The target was a DUF4065 domain-containing protein from Hyphomicrobiales.

Target sequence: MYEARKICNFLLANYDAVEFDITNLRINKLLYFIQVGALRQTPEGIIRNHFEAWQFGPVIRPVFDAFKGYKDAPIKAPAEYLDYASGRTIPVPHDDIREDHQKIIRREFLNYSRFTTGQLVSLSHETNGPWDLVYKAYLADPTRSPRISNQIIRQHMIGENSSTVKH

Starting nanobody, numbered sequentially along the chain: QVQLVESGGGLVQAGGSLRLSCTASGYTDGILEEAWYRQAPGKERELVAAILDGSYTQYADSVKGRFTISRDNTKNTVSLQMDSLKPEDTAVYYCNAFVWDDSGDESRGFWGQGTQVTVSS

In silico complex, binder last:
């Protein structure tokens, strides 16, 4: 499993952010669907970070924070971290992602890039889906966790017998 | 902690307009999302409009084209301009903010006290 900013930087290195409208909100939705696709193939998926149920759909906080300066504009630079050895802020490396995981990432990215950002939010909001269950519980009791677990995702996706995608 | 204070509610005739404001104080740098919800008597609280990071917006279908959410970052104020008001818009309107702090804790939601909007026919 990879830290999510590594996957972001892989995507930004391989796809033009203006062409694909890769914004902060959009990349967080795409990461969610990448993880869903990975969870169909592996019990743990490929993303280490937790998703939170926000009003605008599933979000990974470190990813959102890394790109919040872009607002709604396409992301123009990779996520960075402080490298203690050099004392500099440098890009999160992405060259160690396994080839079989790269195939999953590319497939899910291209598949879901067909949708607008608003459509991706709506897809993530599916009635009784992972986001919906967590978010409704949170609205009823704000002391509840906003985290969307891999277990909730797997249980929902394994239970699905329909290929219909809501727009 | 974030504190939210709504204002701008009141009584208005159908077809009229109101502007709601919600001013945030406290740890406002951690605000991620802001929204307006409403609750009519005997109904569940429902989303009216939401804004993420001052730019992306979402509206309930029943208010699209009539309501506009906006944010003033310098005043930490989120506003809801409500035009072409209908009696069915009568409700208590609540400001909501979803906030992250740097402690590494989970994000948390905060609510205002609510402001009454009444639209007479």

All structures and binding outcomes described here were computed, and none came from an assay.

## Round 1: D53S/G109S

In the binder's CDR2, D53 lay against target F64 and formed a salt bridge with K71, while G109 in CDR3 hydrogen-bonded through its backbone to target Y138. With D53S/G109S in place, the binder was predicted to bind about the same, and the starting design remained the template. S53 only grazed F64; S109 kept the backbone bond and added packing on Y138. Either both changes mattered little or they offset each other.

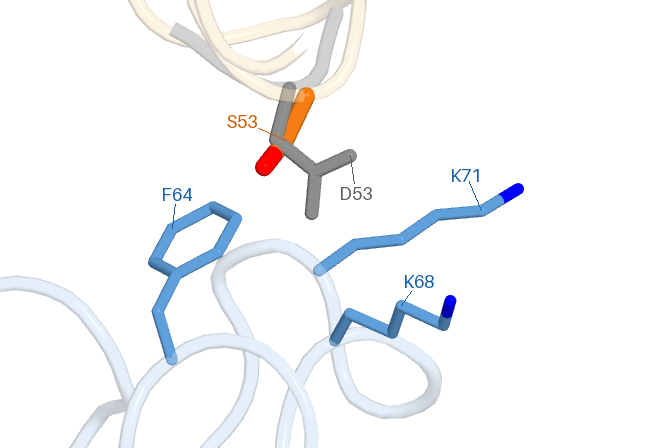
D53S near target F64, K68 and K71, with the old side chain gray, the new one orange and target residues blue. Only one of the repeated predictions is pictured each time, with dashes for its possible hydrogen bonds; a bond that most other predictions lack is treated as absent in the text.

## Round 2: T57F

Binder T57, in CDR2, only brushed target F56. Introducing T57F increased the predicted affinity, and the variant became the template. The new ring made no closer contact, but neighboring binder Y56 gained a hydrogen bond to the backbone of target L25 and packing on K71, suggesting an indirect benefit.

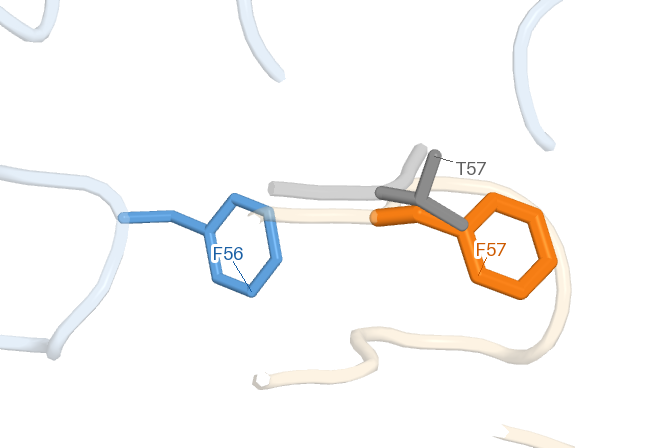
T57F beside target F56.

## Round 3: Q58M/E106T

Binder Q58, in CDR2, hydrogen-bonded to target Q55 and rested on F56. E106, in CDR3, hydrogen-bonded to target S145, lay against P146 and paired with R147. With Q58M/E106T, the binder gripped the target better in the model, and both changes were kept. M58 retained only the F56 contact, and T106 just skimmed target E52 and P146. These thinner contacts did not explain the gain, and neither change could be credited alone.

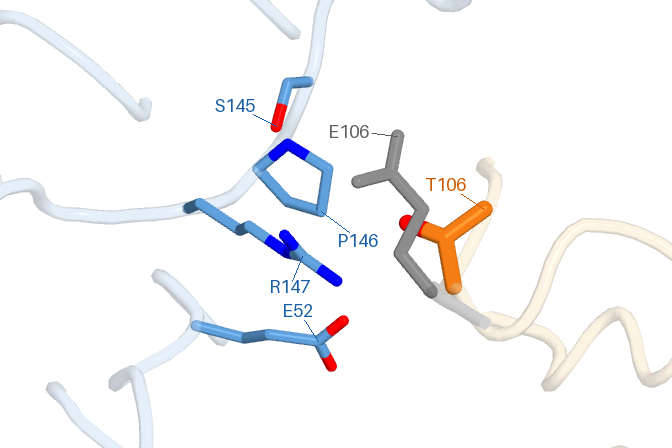
E106T among target E52, S145, P146 and R147.

## Round 4: G54I

Binder G54, in CDR2, had no lasting contact with the target. The binder bearing G54I was predicted to underperform the template by a wide margin and was dropped. Isoleucine made no steady contact either, and adjacent D53 lost its hold on target F64 and K71. Glycine can adopt backbone angles that branched residues resist, so the loop probably depended on it for shape.

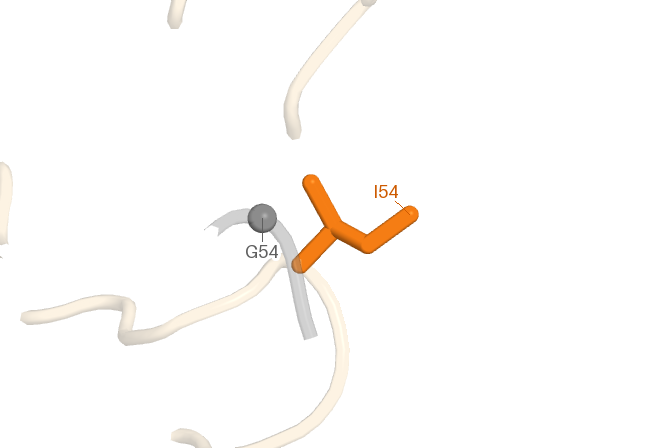
G54I, with no target residue close enough to draw.

## Round 5: L32Y/F57T/F98L

Binder L32, in CDR1, rested on target W54; F57 brushed target F56; and F98, in CDR3, contacted target W54, Y138 and P146. With L32Y/F57T/F98L in place, the binder was predicted to bind better and became the template, restoring the original T57.

Y32 spread across target W54, R61, F64 and D65 and hydrogen-bonded to D65. L98 kept W54 and Y138, while T57 remained peripheral. Tyrosine's ring and hydroxyl seemed suited to this mixed aromatic and charged patch, although no variant isolated their contribution.

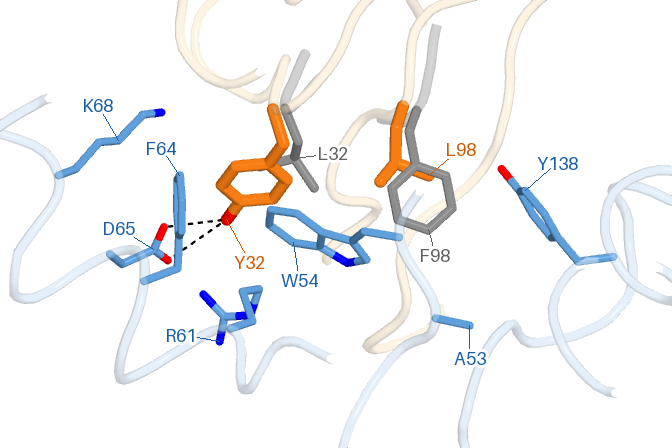
L32Y and F98L with target W54, R61, F64, D65, Y138 and nearby residues.

## Round 6: G104R

Binder G104, in CDR3, made no steady target contact. Introducing G104R raised the computed affinity, and the change was carried forward. R104 touched target T143 and R147 only lightly. Elsewhere, binder Y32 gained a hydrogen bond to target R61, and binder E33 and T106 settled against target F56 and S145, respectively, though binder Y56 lost a bond to target T23. The arginine may have helped by repositioning its loop.

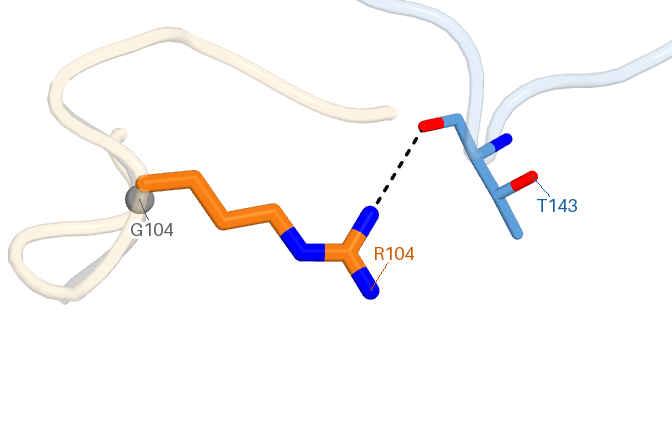
G104R near target T143.

## Round 7: D53E

In this template, binder D53 lay against target F64 and K68, with its salt bridge now to K68. With D53E, the modelled grip weakened, and aspartate stayed. E53 kept F64 but lost K68, and CDR3 contacts with target S145 and P146 slipped. Since serine had been tolerated in round 1, albeit alongside another change, extra length seemed a likelier problem than the missing salt bridge alone.

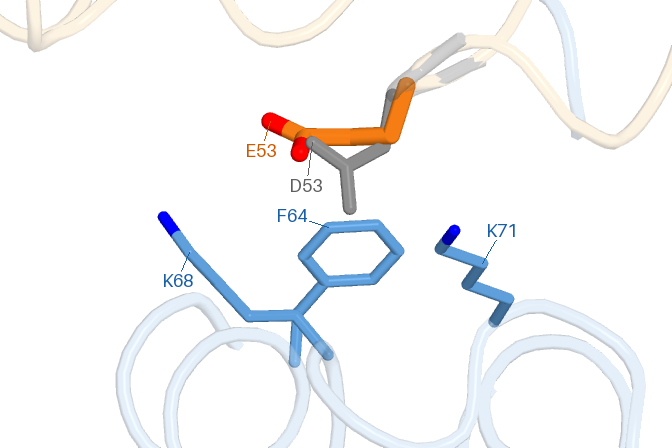
D53E near target F64, K68 and K71.

## Round 8: L98Y

Binder L98 now rested on target W54 alone. The binder bearing L98Y fell far below the template in the predictions and was discarded. Y98 added packing on target Y138 and a hydrogen bond to the backbone of A53, but binder Y32 and T106 lost their bonds to target R61 and S145. This site had accommodated phenylalanine, so the added hydroxyl may have forced the surrounding loops to adjust.

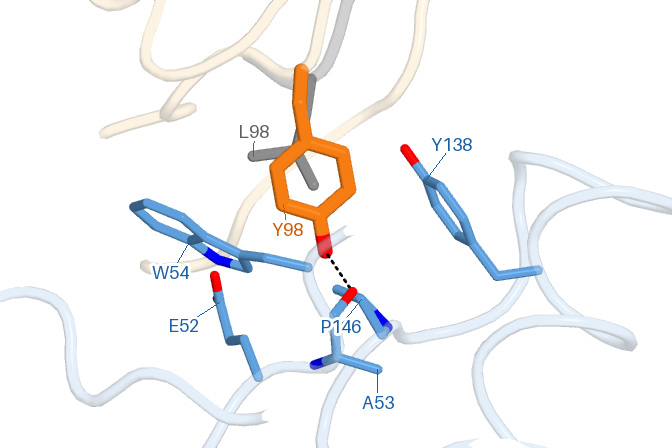
L98Y among target E52, A53, W54, Y138 and P146.

## Round 9: E33V/L52E

Binder E33, in CDR1, lay along target W54, Q55 and F56 and hydrogen-bonded to the Q55 backbone. Binder L52, in CDR2, nestled against target W54, F56 and F64. With E33V/L52E in place, predicted binding was much worse, and the template stood. V33 lost Q55, and the binder's new glutamate lost W54. A missing hydrogen bond and a charge placed among aromatic rings could each have been costly.

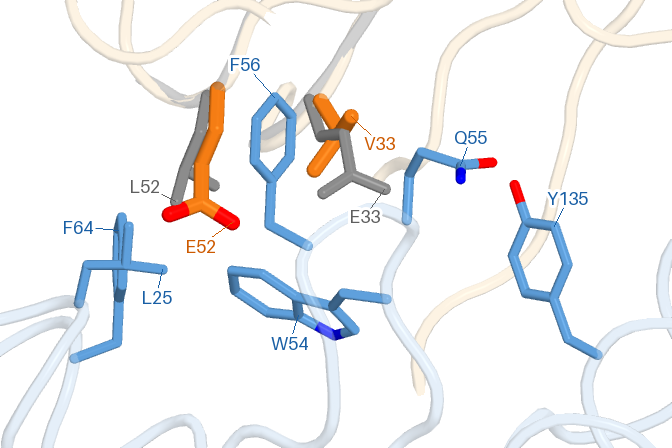
E33V and L52E with target W54, Q55, F56, F64 and nearby residues.

## Round 10: M58K

Binder M58 lay against target Q55 and F56. Introducing M58K left the predicted affinity essentially unchanged, so methionine was retained. K58 lost Q55 but still leaned on F56, as glutamine and methionine had. A long, flexible side chain apparently sufficed here, whatever its tip.

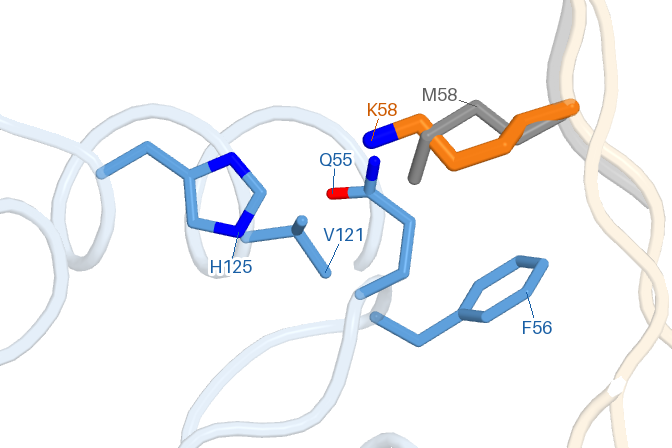
M58K near target Q55, F56, V121 and H125.

## Round 11: S107N

Binder S107, in CDR3, hydrogen-bonded to target E52 through both backbone and side chain, and touched P146. With S107N, the binder held the target less well in the model, and the change was rejected. N107 still bonded to E52 but lost the backbone bond and P146, while binder T106 came away from target S145. Serine's small size probably let the loop sit closer.

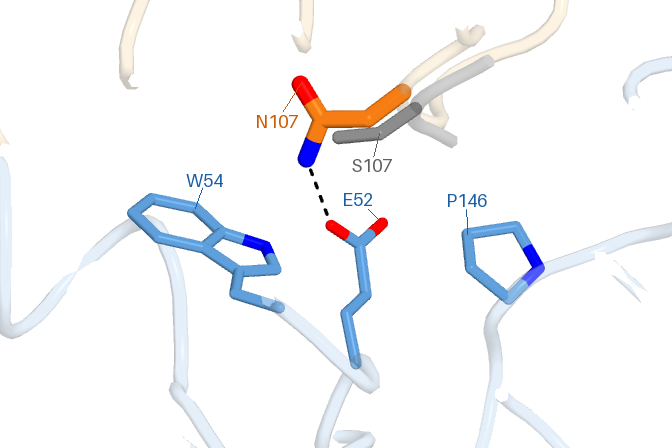
S107N beside target E52, W54 and P146.

## Round 12: D53P/D105R

Binder D53 engaged target F64 and K68, while D105, in CDR3, held target R147 by a backbone hydrogen bond and a salt bridge. The binder bearing D53P/D105R was predicted to perform far worse than the template and was set aside. P53 made no lasting contact, and R105 kept only the backbone bond. Proline may have distorted CDR2, and arginine may have been repelled by R147; their effects could not be separated.

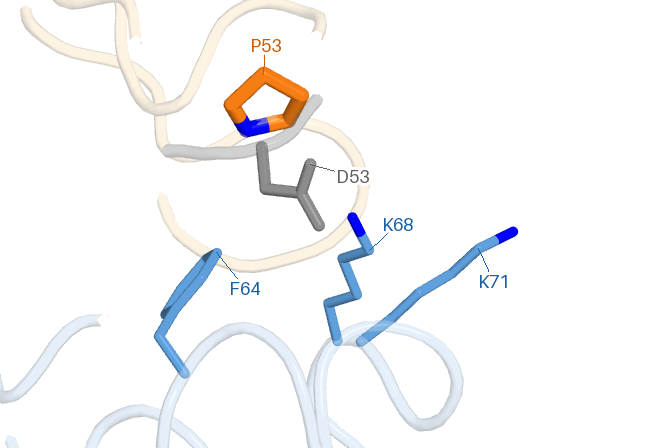
D53P near target F64, K68 and K71.

## Round 13: E33M/A50L

Binder E33 bonded to the backbone of target Q55, and both it and A50, in CDR2, touched target F56. With E33M/A50L in place, the binder was expected to bind much more poorly, and neither change was kept. No reliable binding arrangement emerged, so new contacts could not be assigned. Methionine could not replace the carboxylate's hydrogen bond, and leucine may have crowded F56.

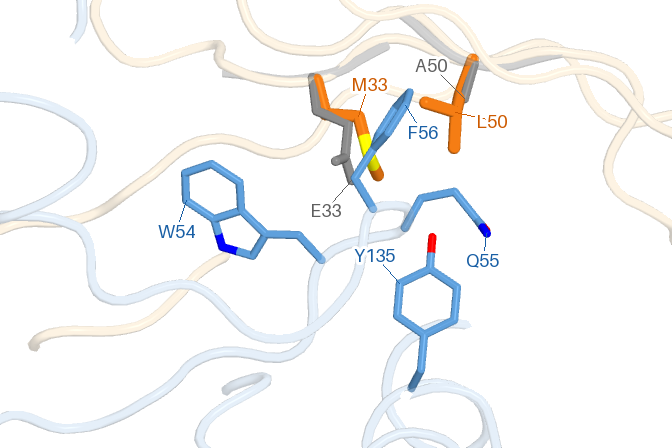
E33M and A50L near target W54, Q55, F56 and Y135, with the variant laid onto the template's pose.

## Round 14: E33T

Binder E33 spanned target W54, Q55 and F56. Introducing E33T alone lowered the predicted affinity, and glutamate stayed. T33 hydrogen-bonded to Q55 but lost the bond to its backbone and the packing along that stretch. Binder framework residue L47 also left Q55, although binder N96 gained a bond to it. Threonine was probably too short to stand in for glutamate.

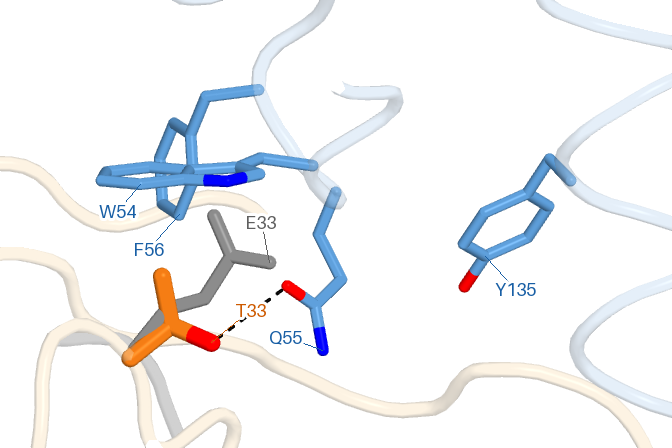
E33T near target W54, Q55, F56 and Y135.

## Round 15: S55A/G109L

Binder S55, in CDR2, grazed target K71 and D72, while the G109 backbone hydrogen-bonded to target Y138 and P142. With S55A/G109L, the computed grip was about the same, and the template was unchanged. A55 settled against K71 and D72. L109 kept the Y138 bond and packed on that residue, but the P142 bond disappeared, as did binder T106's contacts with target S145. Gains and losses apparently balanced.

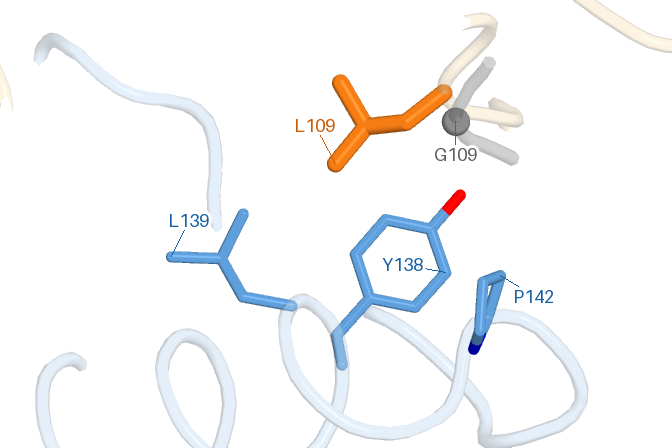
G109L beside target Y138, L139 and P142.

## Round 16: E33N/G109L

Binder E33 and G109 were hydrogen-bonded to the target's Q55 backbone and to Y138 and P142, respectively. The binder bearing E33N/G109L trailed the template badly in the predictions and was dropped. Its pose shifted, leaving N33 in faint contact with Q55, while L109 lay on Y138 and L139. Because G109L had been tolerated in round 15, the shorter, uncharged asparagine was the likelier cause.

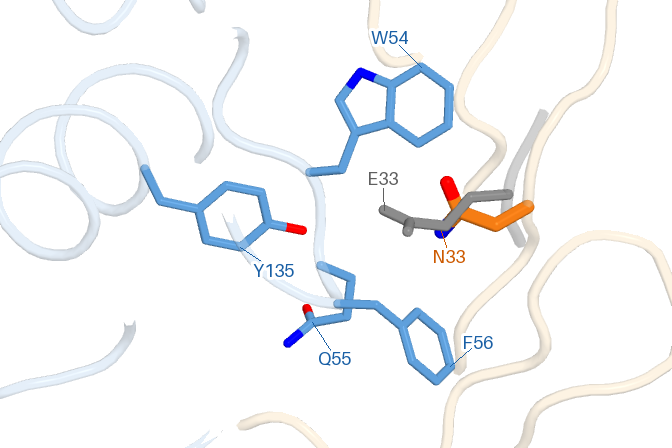
E33N near target W54, Q55, F56 and Y135.

## Round 17: G109Q

Binder G109 reached target Y138 and P142 through its backbone alone. With G109Q in place, predicted binding was about the same, and glycine was retained. Like leucine, glutamine kept the Y138 bond and added packing there, while the P142 bond and nearby CDR3 contacts with target S145 and P146 were lost. The backbone bond to Y138 seemed to matter more than the side chain.

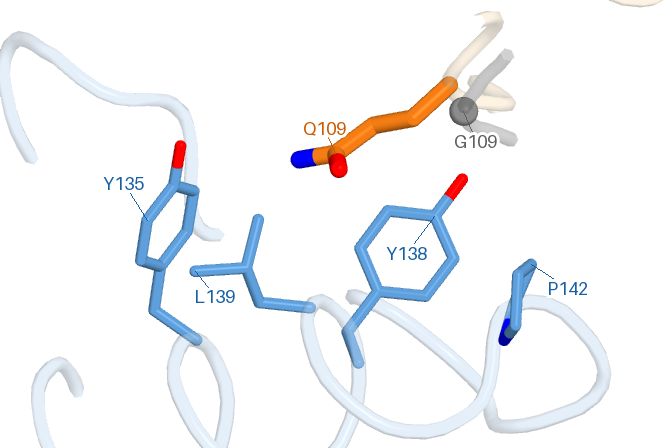
Q109, introduced by G109Q, near target Y135, Y138, L139 and P142.

## What the predictions favored

The best design was the round 6 template, carrying L32Y/Q58M/F98L/G104R/E106T. It was predicted to bind far better than the starting nanobody, with a confidently modelled interface.

Final sequence: QVQLVESGGGLVQAGGSLRLSCTASGYTDGIYEEAWYRQAPGKERELVAAILDGSYTMYADSVKGRFTISRDNTKNTVSLQMDSLKPEDTAVYYCNALVWDDSRDTSRGFWGQGTQVTVSS

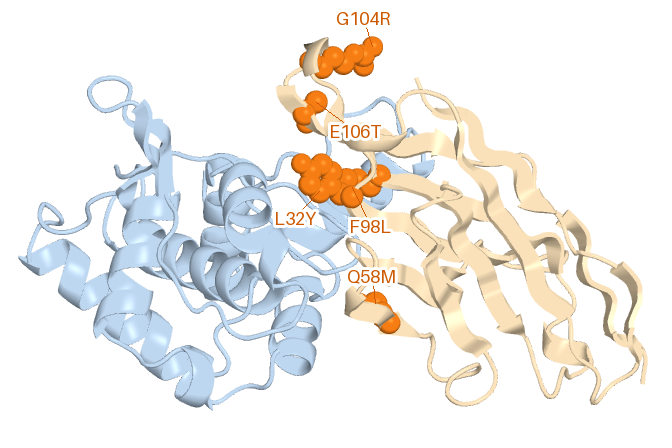
The final complex, with the target pale blue, the binder pale orange and side chains that differ from the start as orange spheres.

The interface centered on target W54, Q55, F56 and F64. The predictions favored glutamate at binder position 33, reaching the Q55 backbone; every variant that replaced it fared worse. Around it, the best design placed a small A50, nonpolar L52 and L98, and aromatic Y32 and Y56, with Y32 also bonding to target R61 and D65. Binder framework residues Y37, L47 and W111, which were never varied, covered target Q55, Y135, L139 and P142.

Toward the edges, the models favored short polar side chains on the binder: D53 by target K68, D105 by R147, and T106 and S107 by E52 and S145. They also preferred glycine at binder position 54 and arginine at 104, probably for loop shape, while positions 58 and 109 tolerated varied side chains.

The predictions argued against isoleucine at binder position 54, tyrosine at 98, glutamate at 53 and asparagine at 107. Less certainly, since these came in pairs, they also disfavored bulk at 50, negative charge at 52, proline at 53 and positive charge at 105.